# An antibody Fv against Arabidopsis self-incompatibility protein S1

The surface that this antibody Fv covers on Arabidopsis plant self-incompatibility protein S1 consists of β-strands and their adjoining loops, with a mixture of nonpolar, acidic and basic side chains. All structures and binding outcomes here are computed rather than measured, and may be mistaken.

Target sequence: MNRFLFFISFIAIYSRVNEACEKNEIVIINDLGPGRILQYHCRYPKKDFGVQYLNFDAIKTIQLRDEGFNITKWHCLLKHGLNMRYHKDILVYSQNTRAPQCGQVRVWTARLGMIWFKASYDVPSGRSLYWDY

Starting Fv: VH: EVQLQQSGPELVKPGASVKISCKASGYDFFLSKIHWVKQSHGKSLEWVGYTAYYDGHIGYNQKFKSKATLTLDNSSRTAYMELRSLTSEDSAVYYCVRLLVDDSGKEFIYWGQGTTLTVSS VL: DIKMTQSPSSMYASLGERVTITCKASQGVLDYLSWFQQKPGKSPKTLIYRASNLDDGVPSRFSGSGSGQDYSLTISSLEYEDMGIYYCLQRYSEPLTFGAGTKLELK

Predicted starting complex, target first:
């Protein structure tokens, strides 16, 4: 009887911690310029979201949770330009540790000359990835 | 739902600097561009520049690049425009304007109430 | 810089009249054109985005049209509350530029 009550208590505490965990976000921004369409094709091992399109200035936010003890990985293939000739397949989100994390943000801004990445909205630092074609 | 609150009117002397604030309420501040617009008496509206909060990029109208400094403060959800070396030509009403475009292409464009700057000799 | 030529600079119109205000860009702006209304002592209010899309809460008597370099704002039946100054804005190319405004007054 005491073991059963302890076990139920432990499950209830664990459930409350999980519900307080803000989802992680992948943010994709089309900053290519007016009239330029960004194609994106996002997937992770269990799901493929198909080809999608984003108008200039538009923002796509994808919310996700880390998958417990598995390393969560998401890829997005980005394309733009005539016949979608410019392209880059990017690991847009990777779980850093086996412990699930909350509130992680990954911001990917598509520009004509490069793709800008930031791991937070308000840090000044970031890095460039260059289009392939 | 979004509301922009700008700092109050400023009366300043020539040569001084002033910092005008624009506080955003609402859900999606971090996904926005914050633009600044100058309106002078008897003149049309002039775009000063923007800050893209989501990636930290700043764009200036070249006309204002030596006059204005645009910044953001994430913790207070506040955008700032600092105007330096003030002259009577800087006397105007200044607006902040929030632009958000969702993934369907719908645009959300909200104007602040304006901040009157008077530079008196 | 893209010059926005707005016409007319001012006009008088009667209640119930159809009113059209035009905005010509010095080059094509791919429908990245907005219309704003400003009443005395107030901040501008968005009417139209992307040339023809009505902003939320804007009366259906307002409409936007045009493409390329030539754009129009139409009020199908003028009401007293429509008096004020109307501005166009292009955001196709930096610097973003406004028209000089059209003052709409009661006849």
């Amino acid at each position: 009887m005491n073991r059963f009550l302890f076990f139920i208590s432990f499950i209830a505490i664990y459930s409350r911690v999980n519900e307080a965990c803000e989802k992680n976000e992948i943010v994709i921004i089309n900053d290519l310029g007016p009239g330029r369409i960004l194609q994106y094709h996002c997937r992770y091992p269990k799901k493929d979201f198909g080809v999608q399109y984003l108008n200039f200035d538009a923002i796509k936010t994808i919310q996700l949770r880390d998958e417990g003890f598995n390393i969560t990985k998401w890829h997005c293939l980005l394309k733009h330009g005539l016949n979608m000739r410019y392209h880059k397949d990017i690991l847009v989100y990777s779980q850093n540790t086996r412990a699930p994390q909350c509130g992680q943000v990954r911001v990917w801004t598509a520009r004509l000359g490069m793709i800008w990445f930031k791991a937070s909205y308000d840090v000044p630092s970031g890095r460039s990835l260059y289009w392939d074609y | 739902e979004v509301q922009l609150q700008q700092s109050g009117p400023e009366l300043v002397k020539p040569g001084a600097s002033v910092k005008i604030s624009c506080k955003a309420s609402g859900y999606d501040f971090f996904l926005s561009k914050i633009h600044w617009v100058k309106q002078s008496h008897g003149k049309s509206l002039e775009w000063v520049g923007y800050t893209a909060y989501y990636d930290g990029h700043i764009g200036y109208n070249q006309k204002f690049k030596s006059k204005a400094t645009l910044t953001l403060d994430n913790s207070s959800r506040t955008a700032y425009m600092e105007l330096r070396s003030l002259t009577s030509e800087d006397s105007a009403v200044y607006y902040c304007v929030r632009l958000l475009v969702d993934d369907s292409g719908k645009e959300f464009i909200y104007w602040g109430q304006g901040t009157t700057l008077t530079v008196s000799s | 810089d893209i010059k926005m030529t707005q016409s007319p600079s001012s006009m008088y119109a009667s209640l119930g009249e159809r009113v059209t205000i035009t905005c010509k860009a010095s080059q094509g702006v791919l429908d990245y054109l907005s219309w704003f209304q400003q009443k005395p002592g107030k901040s501008p209010k968005t009417l139209i985005y992307r040339a023809s899309n009505l902003d939320d809460g804007v009366p259906s008597r307002f409409s936007g049209s045009g493409s390329g370099q030539d754009y129009s704002l139409t009020i199908s039946s003028l009401e007293y509350e429509d008096m004020g100054i109307y501005y166009c804005l292009q955001r196709y190319s930096e610097p973003l530029t406004f028209g000089a405004g059209t003052k709409l007054e009661l006849k």

Numbering is sequential along each chain. Each trial modifies the running best, initially the starting Fv, and substitutions carry forward only where stated.

## The light-chain edge

Trial 1 makes light-chain Arg91→Asp, replacing a residue that forms a salt bridge with target Asp57. In the prediction, this mutant looks like a large step backward. No reliable bound arrangement emerges, probably because an attraction to Asp57 becomes a repulsion between carboxylates.

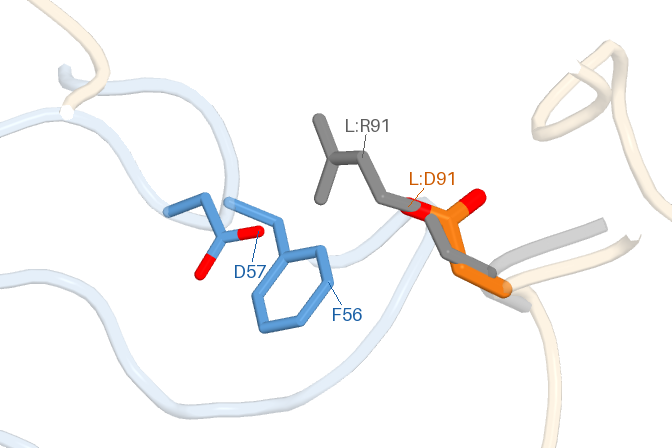
Light-chain Arg91→Asp near target Phe56 and Asp57, with the old side chain gray, the new one orange and target residues blue. The close-ups each come from a single predicted structure, whose polar contacts are dashed; some don't hold up in repeat predictions, and the text doesn't count them.

Trial 2 makes light-chain Tyr32→Trp, where the tyrosine rests against target Pro34 and Phe56. The variant is predicted to be about as able to bind as the running best. Tryptophan retains only the Phe56 contact, suggesting that either aromatic ring serves and extra size adds little.

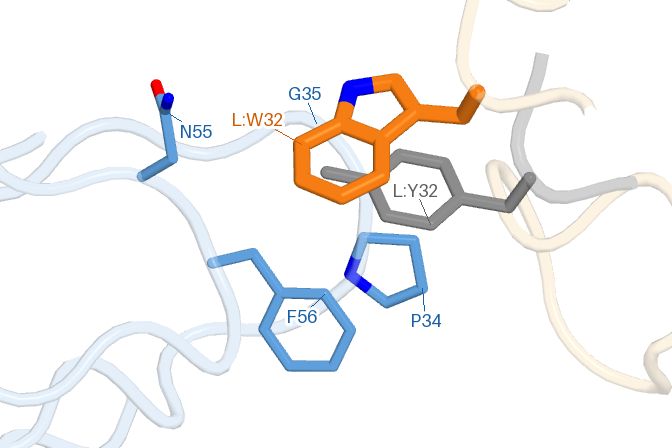
Light-chain Tyr32→Trp with target Pro34, Gly35, Asn55 and Phe56.

## CDR-H2 and CDR-H3 over the strands

Trial 3 introduces heavy-chain Gly56→Phe at a residue that only grazes target Lys118. With this substitution, the running best is expected to be roughly matched as a binder. The ring reaches target Val123 and Pro124, but heavy-chain His57 loses its packing against target Trp116, so gain and loss may cancel.

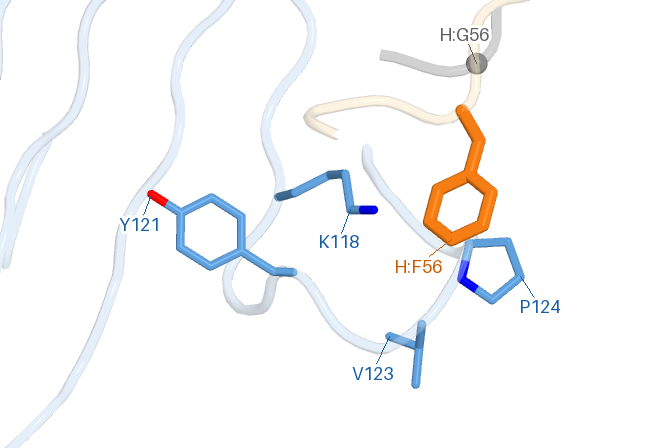
Heavy-chain Gly56→Phe with target Lys118, Tyr121, Val123 and Pro124.

Trial 4 makes heavy-chain Asp103→Ala, removing a side chain that lies against target Lys60 and forms a salt bridge with it. The predicted effect is to boost binding, and the variant becomes the running best. Alanine still touches Lys60, and its backbone now hydrogen-bonds to that of target Ile59. A small residue may let the loop settle against the strand, outweighing the lost charge pair.

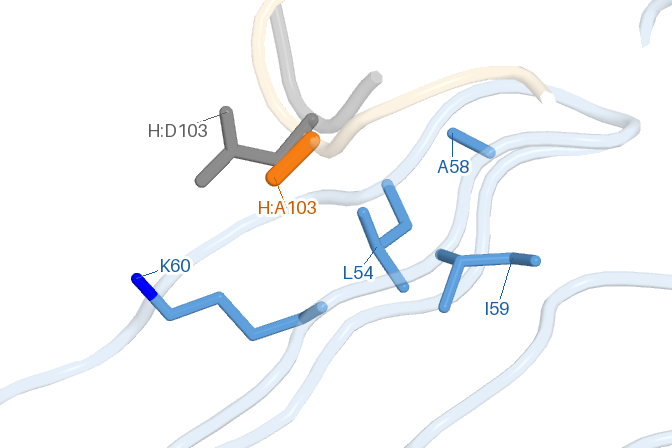
Heavy-chain Asp103→Ala with target Leu54, Ala58, Ile59 and Lys60.

Trial 5 combines heavy-chain Tyr54→Arg + Val101→Thr. The tyrosine contacts target Ile29 and Thr109 and hydrogen-bonds to Asp31; the valine lies against target Asp57 and Ala58 and pairs backbones with Ile59. As modelled, the mutant looks essentially level with the running best. Arginine keeps Ile29 and trades the other contacts for a salt bridge to Asp57, while threonine, shaped like valine, preserves its interactions. Heavy-chain Asn74 loses a hydrogen bond to the target Tyr121 backbone. These changes plausibly balance.

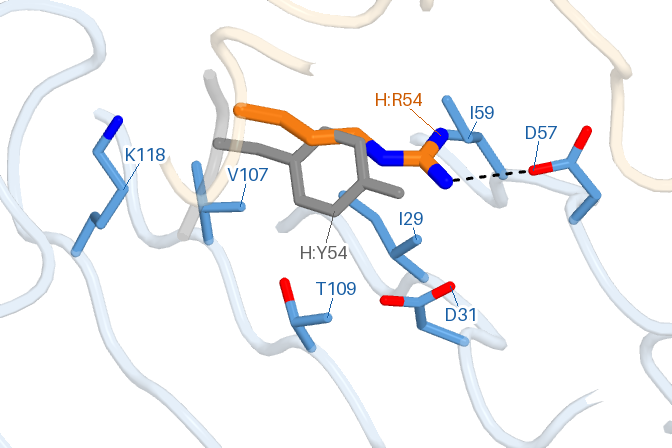
Heavy-chain Tyr54→Arg with target Ile29, Asp31, Asp57 and Thr109.

Trial 6 makes heavy-chain Ala103→Arg, where alanine touches target Lys60 and bonds to the Ile59 backbone. The variant is predicted to be less able to bind. Arginine hydrogen-bonds to target Tyr40 and Gln52, but brings its positive charge against Lys60. The backbone bond disappears, as does the bond from heavy-chain Asn74 to target Tyr121. Repulsion and poorer loop seating likely outweigh the additions.

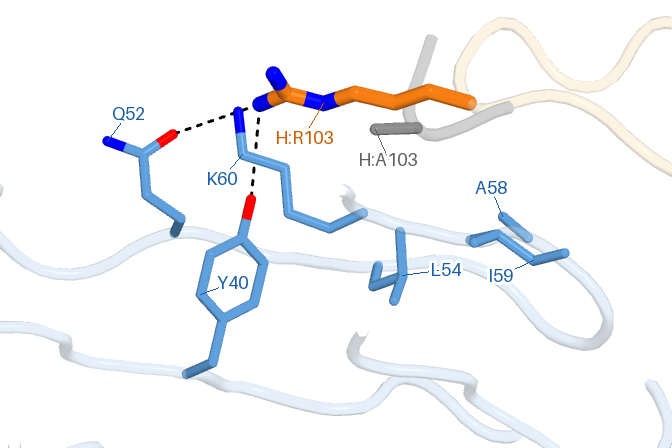
Heavy-chain Ala103→Arg with target Tyr40, Gln52, Ile59 and Lys60.

## The acidic patch and its surroundings

Trial 7 combines heavy-chain Lys33→Ile + His57→Glu. The lysine forms salt bridges with target Asp31 and Asp57, and the histidine leans on target Arg111. Against this pair, the running best is expected to remain by far the better binder. The variant cannot be placed on the target with confidence. Removing the aspartates' charge partner is a likely cause, although neither substitution is tested alone.

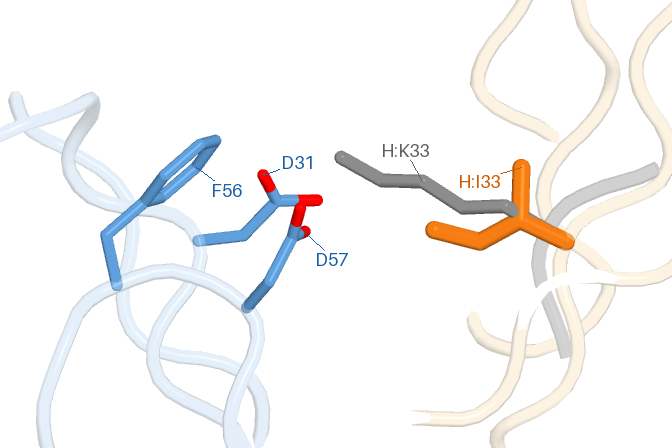
Heavy-chain Lys33→Ile, with the variant laid onto the earlier design's pose, near target Asp31, Phe56 and Asp57.

Trial 8 combines heavy-chain Leu100→Val + light-chain Arg91→His. The leucine contacts target Ile59, and the arginine pairs with target Asp57. Their computed effect is to reduce binding. The shorter valine makes no consistent contact, and histidine, usually uncharged, only brushes Asp57. Either loss could be responsible, and the missing salt bridge echoes trial 1.

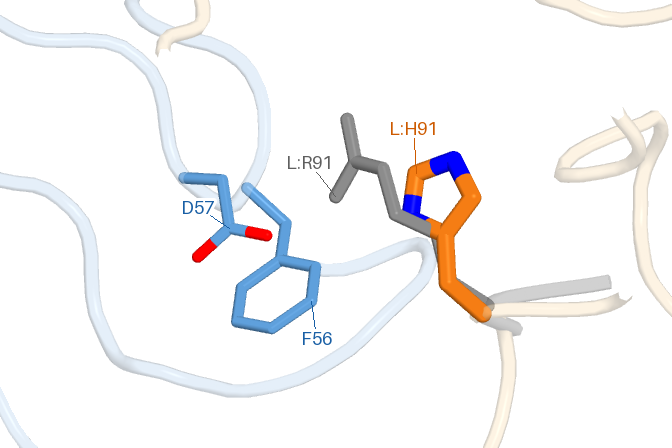
Light-chain Arg91→His with target Phe56 and Asp57.

## Across the heavy-chain loops

Trial 9 makes heavy-chain Tyr53→Leu at a residue linked to target Lys118 by a backbone hydrogen bond. In the prediction, this mutant looks like an improvement, and it becomes the running best. Leucine has no persistent target contact, so the contacts do not explain the gain.

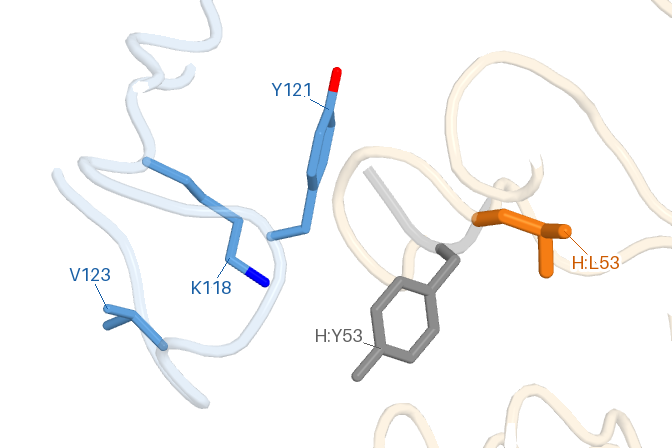
Heavy-chain Tyr53→Leu with target Lys118, Tyr121 and Val123.

Trial 10 makes heavy-chain Asp55→Ser. The aspartate hydrogen-bonds to target Thr109, forms a salt bridge with Arg111 and touches Trp116. The variant is predicted to bind about equally well. Serine stays against Trp116 and adds a backbone hydrogen bond with it. Heavy-chain Tyr54 and Asn74 gain packing against target Thr109 and Asp122, respectively, perhaps offsetting the lost salt bridge.

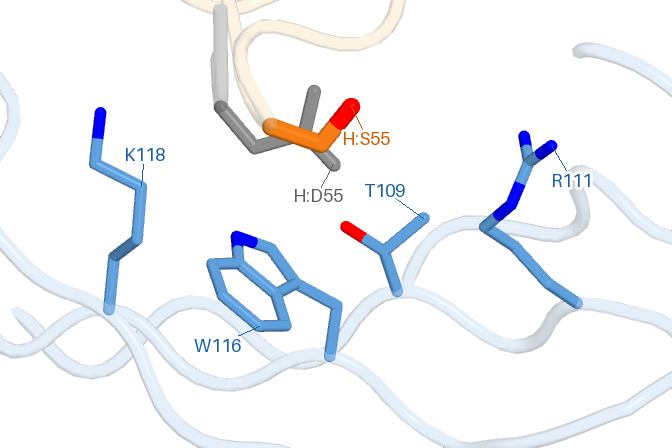
Heavy-chain Asp55→Ser with target Thr109, Arg111, Trp116 and Lys118.

Trial 11 introduces heavy-chain Asp102→Ile, where the aspartate only skims target Ala58 and Ile59. If this substitution is made, the running best is expected to remain the better binder. Isoleucine touches the same residues just as lightly, leaving the decline unexplained by contacts. An effect on loop shape is possible.

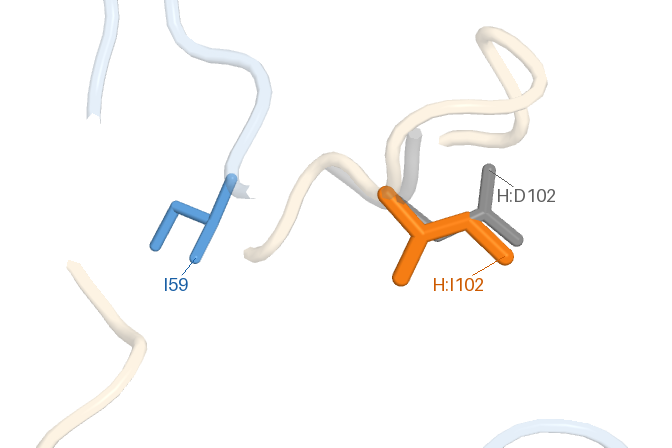
Heavy-chain Asp102→Ile near target Ile59, with the old binder laid onto the new pose.

Trial 12 combines heavy-chain Lys33→Tyr + Asp102→Val. The lysine bridges target Asp31 and Asp57, while the aspartate lies at the fringe of target Ala58 and Ile59. The predicted effect is to reduce binding sharply, and no dependable complex emerges. As in trial 7, the lost positive charge is the likely cause, although trial 11 suggests that replacing Asp102 may contribute.

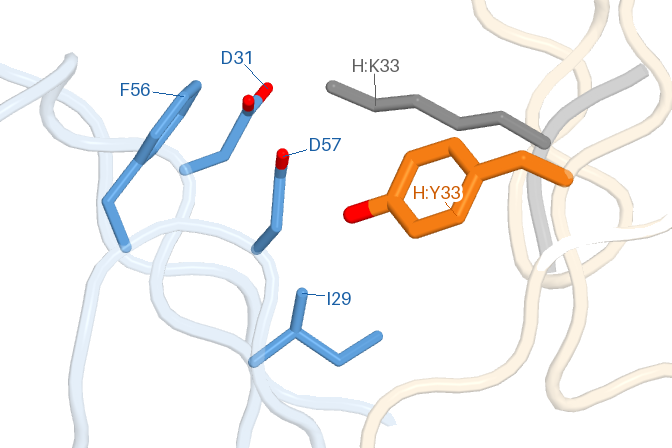
Heavy-chain Lys33→Tyr with target Ile29, Asp31, Phe56 and Asp57.

## The margins of the heavy-chain footprint

Trial 13 makes heavy-chain Phe30→His, replacing a ring that rests on target Tyr121. As modelled, the mutant looks neither better nor worse. Histidine keeps the contact, suggesting that this position tolerates a more polar ring.

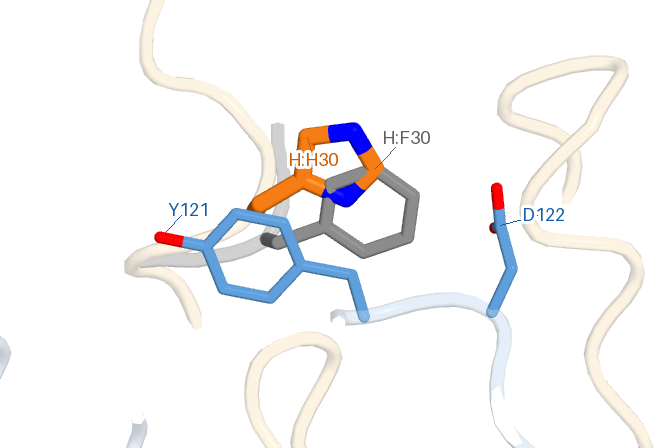
Heavy-chain Phe30→His with target Tyr121 and Asp122.

Trial 14 combines heavy-chain Asp55→Ser + His57→Phe. The aspartate engages target Thr109, Arg111 and Trp116, while the histidine contacts only Arg111. The variant is predicted to be better able to bind, and both substitutions carry forward. Serine makes only glancing contacts, whereas phenylalanine lies across target Arg111, Met114 and Trp116. Heavy-chain Tyr54 and Asn74 gain the same packing as in trial 10. Because serine alone changes little there, the gain likely comes from phenylalanine covering this largely nonpolar patch, at least with serine nearby.

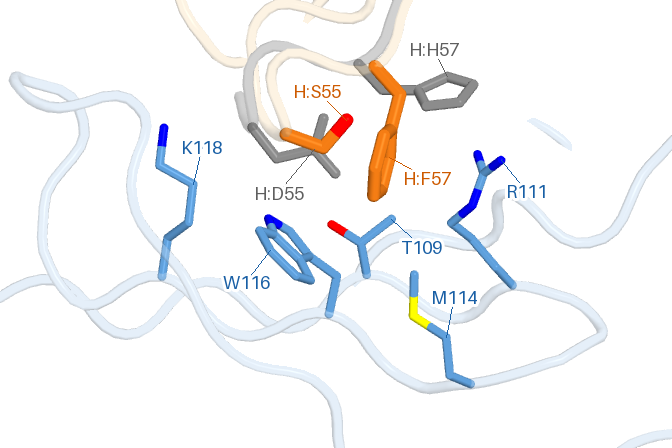
Heavy-chain Asp55→Ser + His57→Phe with target Thr109, Arg111, Met114, Trp116 and Lys118.

Trial 15 introduces heavy-chain Gly105→Asp at a position without lasting target contact. With this substitution, the running best is expected to be approximately matched. Aspartate touches and hydrogen-bonds to target Asn55, an interaction that may only repay the cost of displacing water.

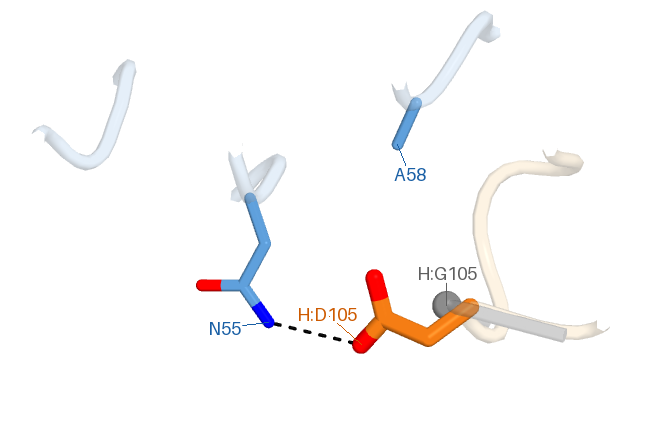
Heavy-chain Gly105→Asp with target Asn55 and Ala58.

Trial 16 makes heavy-chain Phe30→Ser, removing the ring beside target Tyr121. The computed effect is to leave binding about as it was. Serine still contacts Tyr121, which, together with the histidine result, suggests that this position needs no ring.

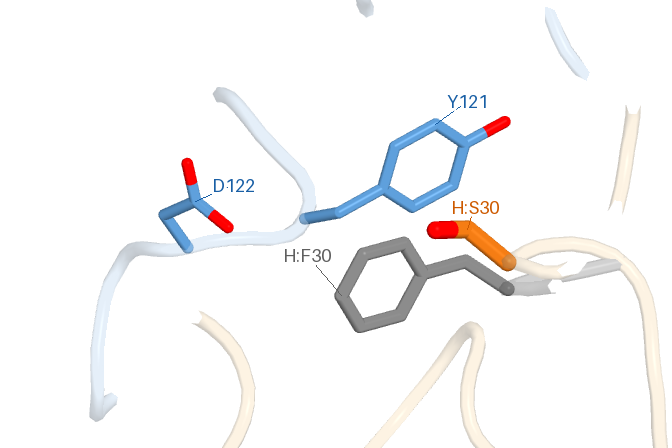
Heavy-chain Phe30→Ser with target Tyr121 and Asp122.

## The whole interface

The overall best is the trial 14 design, carrying heavy-chain Tyr53→Leu + Asp55→Ser + His57→Phe + Asp103→Ala and an unchanged light chain. It is predicted to bind far better than the starting Fv, with a confidently modelled interface.

Final Fv: VH: EVQLQQSGPELVKPGASVKISCKASGYDFFLSKIHWVKQSHGKSLEWVGYTALYSGFIGYNQKFKSKATLTLDNSSRTAYMELRSLTSEDSAVYYCVRLLVDASGKEFIYWGQGTTLTVSS VL: DIKMTQSPSSMYASLGERVTITCKASQGVLDYLSWFQQKPGKSPKTLIYRASNLDDGVPSRFSGSGSGQDYSLTISSLEYEDMGIYYCLQRYSEPLTFGAGTKLELK

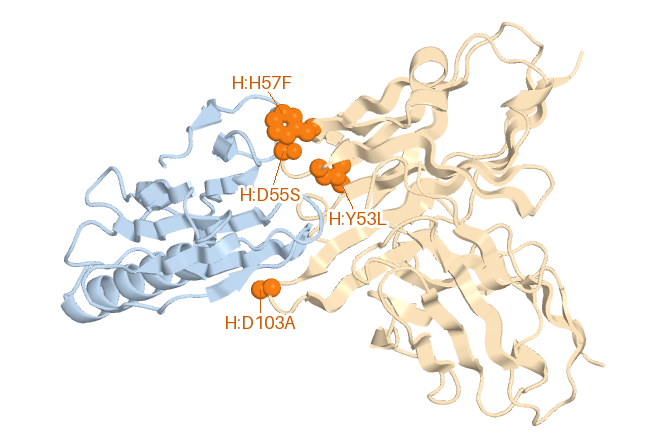
The final complex, with the target pale blue, the binder pale orange and side chains that differ from the start as orange spheres.

The predictions favor positive side chains facing target Asp31 and Asp57, supplied by heavy-chain Lys33 and light-chain Arg91. Along target Ile59, they favor backbone pairing by heavy-chain positions 101 and 103, with a small residue at 103. Aromatic rings suit heavy-chain 57 over target Arg111, Met114 and Trp116, heavy-chain 54 over target Ile29 and Ile59, and light-chain 32 beside target Phe56. In the heavy chain, leucine is preferred to tyrosine at 53 and aspartate to isoleucine at 102, for unclear reasons, while positions 30, 55, 56 and 105 tolerate the substitutions tried. The predictions argue against removing or reversing the charges that meet the acidic patch, and against placing a bulky positive residue beside target Lys60.